# Side-chain swaps in a nanobody against a Maricaulis HEAT repeat protein

The starting design is a 115-residue nanobody (VHH) modelled against a largely helical surface of a HEAT repeat domain-containing protein from Maricaulis, whose sequence here may be only one domain. All structures and binding effects below are computational predictions, not experimental measurements.

Target: MTTKLEPLDIVSLAMECESLDDLTPVLEQAAASQDPWVINAGILAIGHAARRFKSFPLAMKQSLWSRVHDFPDHASNLRGTCLTAQDDIDHFKAKGI

Starting nanobody: EVQLVESGGGLVQAGESLRLSCAASGSIDDYDVMGWYRQPPGKQREGVAAIDGRGNIMYAESVKGRFAISKANAKNTVYLQMNSLRPEDTAVYYCKVISDTPSYWGQGTQVTVSS

Predicted structure:
Amino acid sequence: MTTKLEPLDIVSLAMECESLDDLTPVLEQAAASQDPWVINAGILAIGHAARRFKSFPLAMKQSLWSRVHDFPDHASNLRGTCLTAQDDIDHFKAKGI
Amino acid sequence: EVQLVESGGGLVQAGESLRLSCAASGSIDDYDVMGWYRQPPGKQREGVAAIDGRGNIMYAESVKGRFAISKANAKNTVYLQMNSLRPEDTAVYYCKVISDTPSYWGQGTQVTVSS
Repeated sequence: MTTKLEPLDIVSLAMECESLDDLTPVLEQAAASQDPWVINAGILAIGHAARRFKSFPLAMKQSLWSRVHDFPDHASNLRGTCLTAQDDIDHFKAKGI
Repeated sequence: EVQLVESGGGLVQAGESLRLSCAASGSIDDYDVMGWYRQPPGKQREGVAAIDGRGNIMYAESVKGRFAISKANAKNTVYLQMNSLRPEDTAVYYCKVISDTPSYWGQGTQVTVSS
């Protein structure tokens, strides 16, 4: 049985993984979550991917960003986190792949 | 090369509160994540809460609404406020810095919650 996906596990993987291929399945799982903290961690992970690899999985970014409207504005600060991750993408000149 | 010192653990009754502290020495950048993990008796170590240098926060499902993480940037210190403690929160709590490079664990601090 798979272990429940926790926010700390997502961000840890994004910071420690060797490639985007390792990260993509976890981001897919995060984008499907009903827990806004899990989605928030997925969004942060896009920012870390942008910083570390100068690239990010475009389809996963689109899926994660699309989830923001499913939750109230104050739930886990999803909108603010999207701005942070987009700033990372812009700052590190990362490309969607 | 980052050293971590945890403090604040102890023995408390269910429903009470504790505040854990973790002081990091060395260089911590804005992207590094300072977090708390715990290892309950006979179980694997699990993530609890974390905060990064930009203020982004993460919580495990089991502690949402009861635990609050915060950071004192001036001292490179992270606090974990643990409210409404339950016997299942009994564990050794570890501080960790998560970074792009291999990270280190603290020594751990015991939290025991009696019924």

Numbering is sequential along each chain and follows no antibody scheme. The nanobody's V33 (CDR1), Y37 (framework), A50, N56 and M58 (CDR2) and I98 (CDR3) cover a hydrophobic stretch formed by target P7, L8, V11, M15 and L44. Its Y31 rests on target R51 and F92. Salt bridges join the nanobody's R54 to target D88, K64 to target D35, K96 to target E16, and D100 to target R51 and R52.

Each variant is built from and compared with the parent, the best design so far. All swaps are in the nanobody.

## V33I/N56I

The V33I/N56I variant is favored by the calculation. In CDR1, I33 packs against target V11, where valine met M15. In CDR2, I56 keeps the asparagine's contact with target L44 and adds T84, which the nanobody's R54 now also touches. Extra aliphatic surface plausibly suits these neighbors, though neither swap is isolated. This variant becomes the parent.

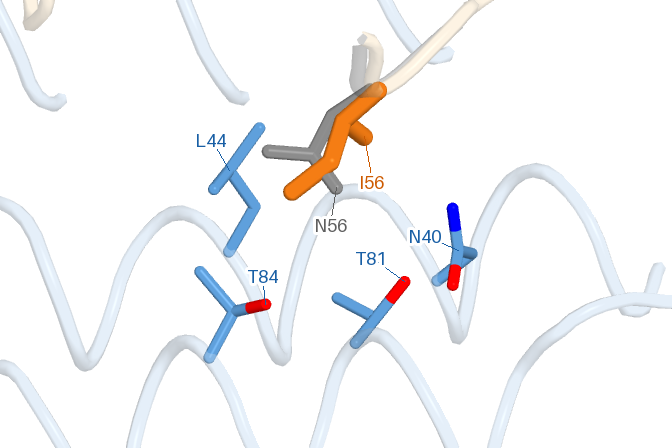
N56I beside target N40, L44, T81 and T84, with the old side chain in gray, the new one in orange and target residues in blue. Dashes in these pictures mark polar contacts in a single prediction; a bond that most other predictions lack is treated as absent in the text.

## R54Y/K96L

Combining R54Y with K96L is computed to be strongly unfavorable, and no reliable binding pose emerges. In the parent, R54 pairs with target D88 and K96 with target E16. Neutral tyrosine and leucine cannot form these salt bridges, a likely cause, although the cost of each swap is unknown.

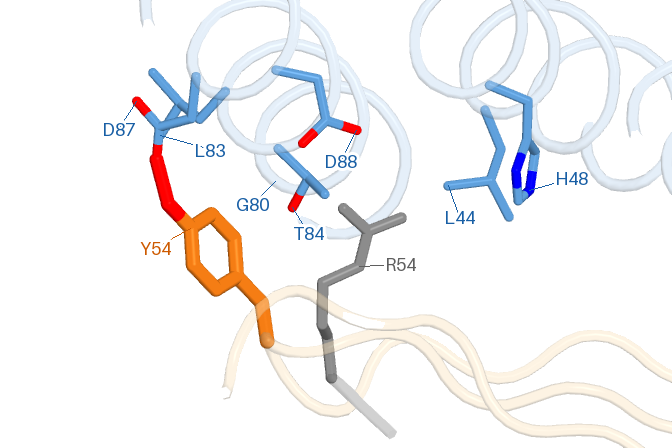
R54Y among target L44, H48, T84, D87 and D88.

## D100Y

D100Y in CDR3 is disfavored by the calculation. The aspartate's salt bridges to target R51 and R52 give way to tyrosine packing against target M15, H48, R51 and R52, with a hydrogen bond to H48. The nanobody's D29 now pairs with R51, while its Y31 touches target H48 and hydrogen-bonds to target D88. In this parent, the new contacts apparently do not repay the lost charge pairing.

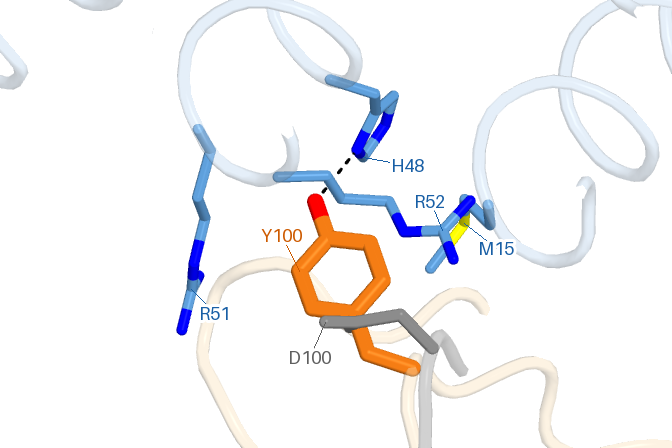
D100Y with target M15, H48, R51 and R52.

## A50L

The calculation strongly disfavors A50L. Leucine at this CDR2 position touches target L8, just as alanine does. Elsewhere, the nanobody's M58 reaches target A41, and K64 loses its salt bridge to target D35. The larger side chain may crowd a tight spot and shift the nanobody.

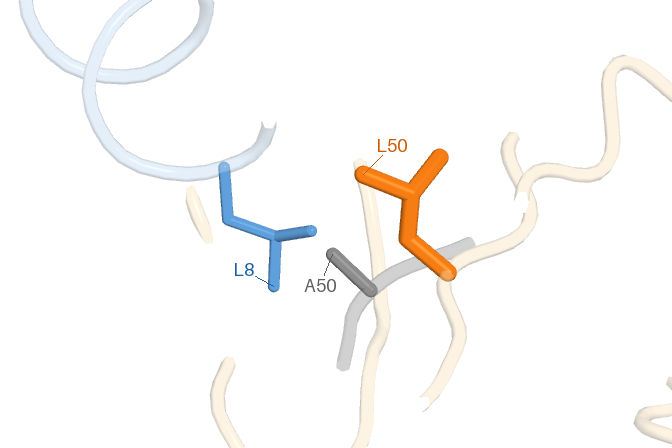
A50L facing target L8.

## Y31R/I57P/Y59F

Y31R/I57P/Y59F is computed to be highly unfavorable and yields no dependable pose. In the parent, Y31 lies on target R51 and F92, I57 grazes target W37 and N40, and Y59 rests on W37. An arginine near target R51 could be repelled, and proline could distort the CDR2 backbone, while Y59F removes only a hydroxyl. No single swap can be blamed.

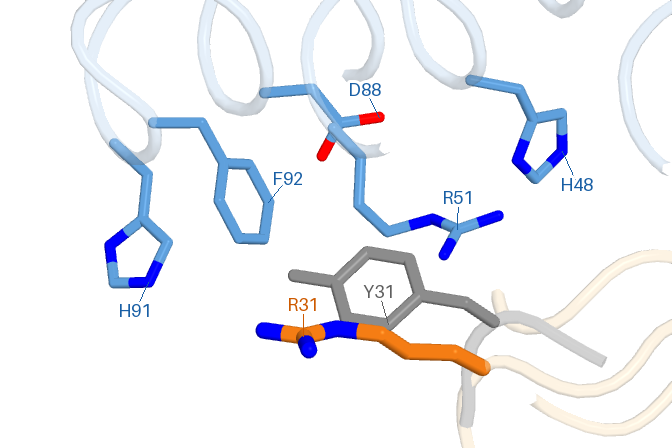
Y31R, overlaid on the parent's pose, near target H48, R51, D88, H91 and F92.

## Y31I/I56N/D100Y

Together, Y31I, I56N and D100Y are computed to be favorable. I31 packs on target H48 and R51, giving up the tyrosine's contact with F92. The restored N56 keeps target L44 but lets go of T84. Y100 again trades the arginine salt bridges for packing on target M15, H48, R51 and R52 and a hydrogen bond to H48.

The nanobody's I33 gains target M15 and its M58 gains target L8. Its Y37 loses a hydrogen bond to target S12, and its R54 leaves T84 and approaches the like-charged target R51.

Since D100Y alone is disfavored, its effect appears to depend on its companions, or they outweigh its cost. One possibility is that the smaller I31 shares the surface around target H48 with Y100 more easily than Y31 does. All three swaps are carried into the new parent.

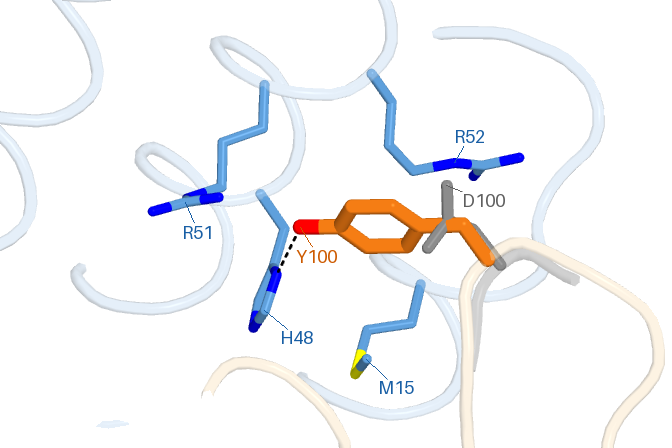
D100Y in this variant, beside target M15, H48, R51 and R52.

## S99R/S103N

S99R/S103N, both in CDR3, is strongly disfavored by the calculation. S99 only brushes target M15 and E16, and arginine there merely brushes M15, forming no salt bridge. N103 preserves the serine's hydrogen bond to target E16. The nanobody's I98 loses its packing on E16, but Y37 regains target S12 and I57 settles on target W37. These mixed changes do not explain so large a penalty.

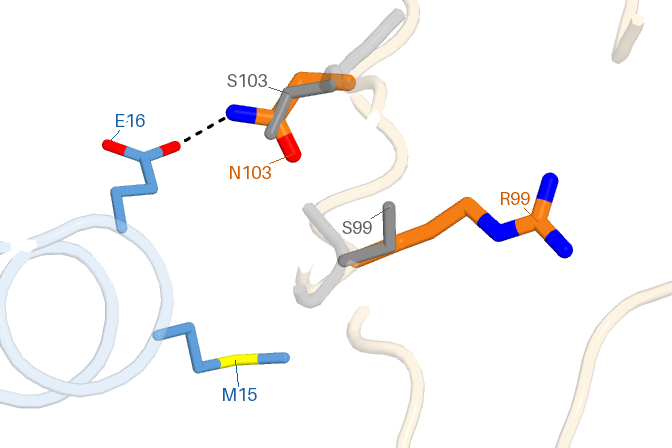
S99R and S103N near target M15 and E16.

## I31W/S99V

The calculation finds I31W/S99V very unfavorable. Tryptophan retains the isoleucine's contacts with target H48 and R51 and adds F92, while V99 remains marginal, skimming target M15. The nanobody's D29 and Y100 gain polar contacts with R51, but Y100 stops packing on H48. The bulky indole may displace the tyrosine, although valine could also disturb the CDR3 loop.

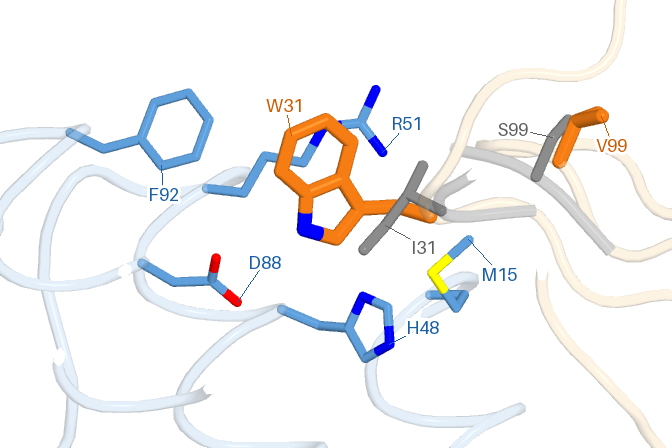
I31W and S99V with target M15, H48, R51, D88 and F92.

## I33Y/R54M/M58L

I33Y/R54M/M58L is computed to be unfavorable. Y33 keeps the isoleucine's partners, target V11 and M15, and L58 keeps the methionine's, target P7, L8 and V11. M54 makes no lasting contact, so both the salt bridge to target D88 and the like-charge approach to target R51 disappear. The missing bridge is the most visible explanation, but it is not isolated.

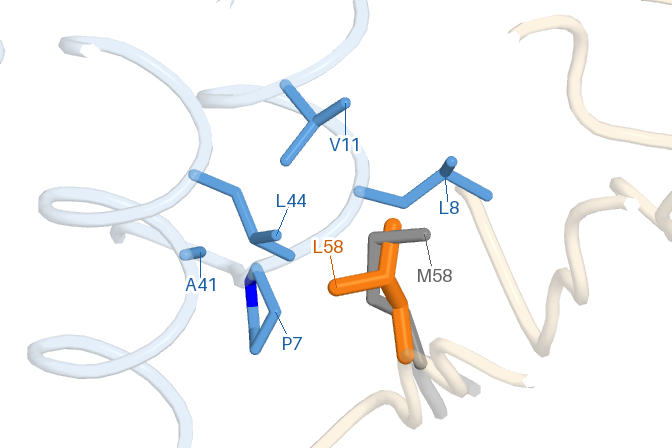
M58L among target P7, L8, V11, A41 and L44.

## R54E

On its own, R54E is heavily disfavored by the calculation, leaving no trustworthy pose. Glutamate might seem a good match for nearby target R51, but it also puts a negative charge where arginine paired with target D88. The result suggests that complementing D88 matters more than relieving repulsion from R51.

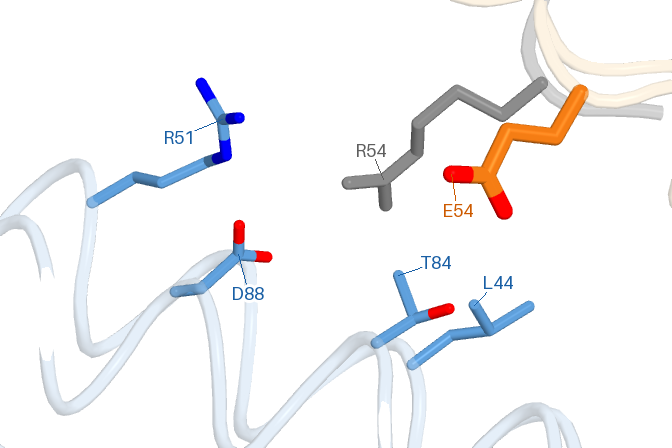
R54E, overlaid on the parent's pose, near target L44, R51, T84 and D88.

## D32Y/Y59F

The D32Y/Y59F pair is disfavored by the calculation. Before and after the swaps, position 32 in CDR1 hardly reaches target M15, and position 59 in CDR2 hardly reaches target E6 and P7. The nanobody's R54 regains target T84, while I31 slips off target H48. Any cost is probably indirect, perhaps through the shape of CDR1.

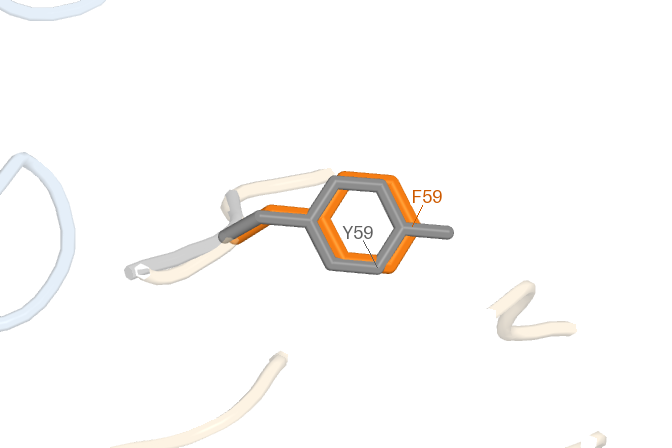
Y59F, with no target residue close enough to be drawn.

## M58F

M58F is computed to be favorable. Phenylalanine keeps the methionine's packing on target P7, L8 and V11 and extends to L44, although the nanobody's K64 loses contact with target W37. A broad, rigid ring probably fills this hydrophobic patch better than a flexible chain does. The variant takes over as parent.

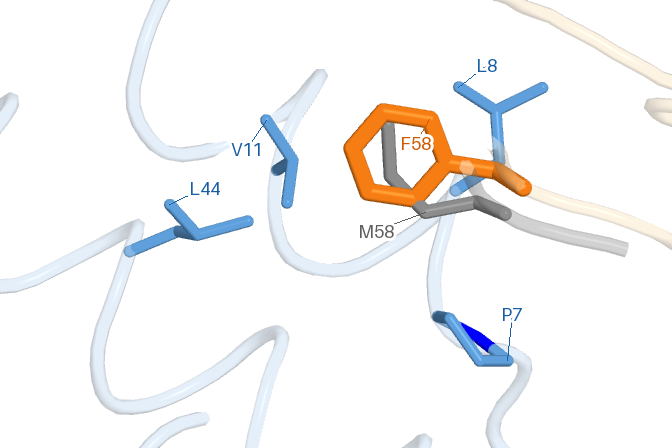
M58F against target P7, L8, V11 and L44.

## I31L

The calculation disfavors I31L. Leucine still touches target R51 but not H48, and the nanobody's R54 loses its salt bridge to target D88. Because the two side chains are isomers, shape is the likely cause: isoleucine's branch near the backbone seems to fit this spot better.

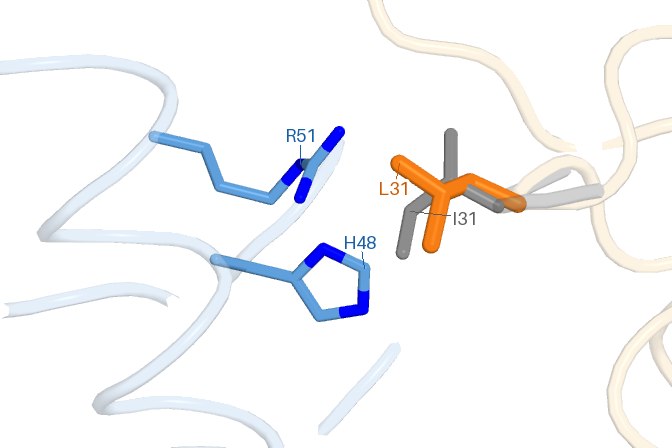
I31L next to target H48 and R51.

## Y100Q

Y100Q is computed to be strongly unfavorable. Glutamine touches only target R52, giving up the tyrosine's packing on M15, H48 and R51 and its hydrogen bond to H48. The nanobody's I33 also loses target M15. Glutamine offers neither a ring to cover this surface nor a charge to pair with the arginines, which plausibly explains the drop.

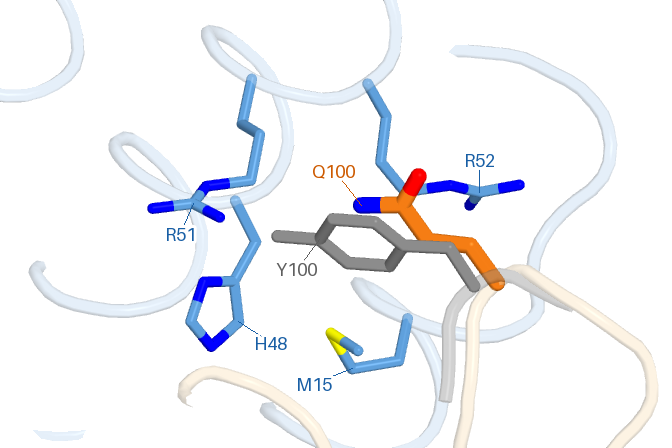
Y100Q with target M15, H48, R51 and R52.

## R54N/K96Y

R54N/K96Y is sharply disfavored by the calculation, and the model finds no convincing pose. Both replacements are polar but uncharged, so neither can reproduce the salt bridges to target D88 and E16. As with R54Y/K96L, the predicted complex seems to rely on at least one of these positive charges.

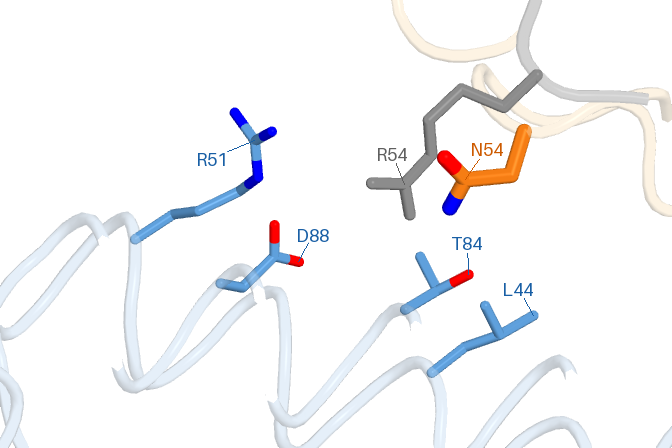
R54N, overlaid on the parent's pose, near target L44, R51, T84 and D88.

## F58L/Y100E

Swapping F58L and Y100E together is computed to be unfavorable. L58 keeps target P7, V11 and L44 and picks up N40 and A41, but loses L8. E100 forms salt bridges with target R51 and R52 while abandoning M15 and H48. The nanobody's N56 and Y59 gain target T84 and W37, respectively, whereas I33 loses target M15 and E61 loses its backbone hydrogen bond to target E6. The gains apparently fall short of replacing the two rings.

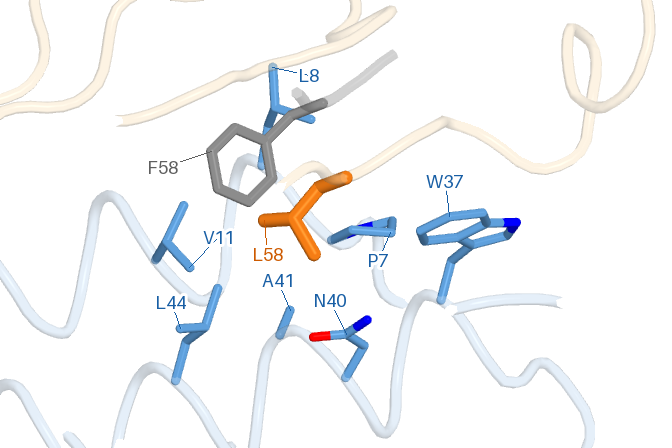
F58L among target P7, L8, V11, W37, N40, A41 and L44.

## I33V/Y100D

I33V/Y100D, which restores two starting residues, is strongly disfavored by the calculation. Valine only grazes target L8, V11 and M15, whereas isoleucine packs on the latter two. D100 recovers the salt bridges to target R51 and R52 but does not cover M15 or H48. Both swaps thin the packing around M15, which may account for the penalty.

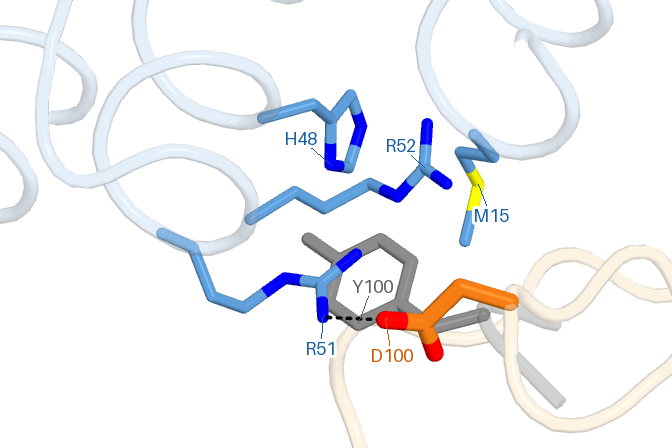
Y100D beside target M15, H48, R51 and R52.

## The resulting design

The best design overall is the M58F variant, which differs from the start by Y31I/V33I/M58F/D100Y. It has a confidently predicted interface and is strongly favored over the starting design by the calculation.

Final nanobody: EVQLVESGGGLVQAGESLRLSCAASGSIDDIDIMGWYRQPPGKQREGVAAIDGRGNIFYAESVKGRFAISKANAKNTVYLQMNSLRPEDTAVYYCKVISYTPSYWGQGTQVTVSS

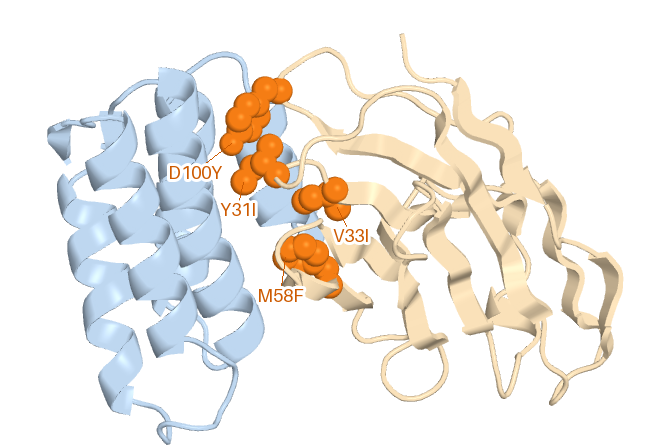
The whole final complex, with the target in pale blue, the nanobody in pale orange and the side chains that differ from the start as orange spheres.

## What the predictions favor against this target

The predictions favor well-fitted hydrophobic packing across the target's helices. The nanobody's F58 supplies a ring for target P7, L8, V11 and L44, while the small A50 sits against L8. Isoleucine at 33, retained in every improved design though never tested alone, covers target V11 and M15. Around target H48, R51 and R52, the preferred combination is isoleucine at 31 with tyrosine at 100. That tyrosine is disfavored in a parent bearing Y31 and I56, so these positions are best assessed together.

The calculations also favor keeping positive charge opposite target D88 and E16, supplied by the nanobody's R54 and K96, although K96 is only ever changed alongside R54.

Swaps to avoid in this model are leucine at 50 or 31, glutamate at 54, and glutamine in place of Y100. Variants that exchange Y100 for an acid, enlarge I31 to tryptophan, or alter the marginal positions 32 and 99 are also disfavored, though each carries another swap.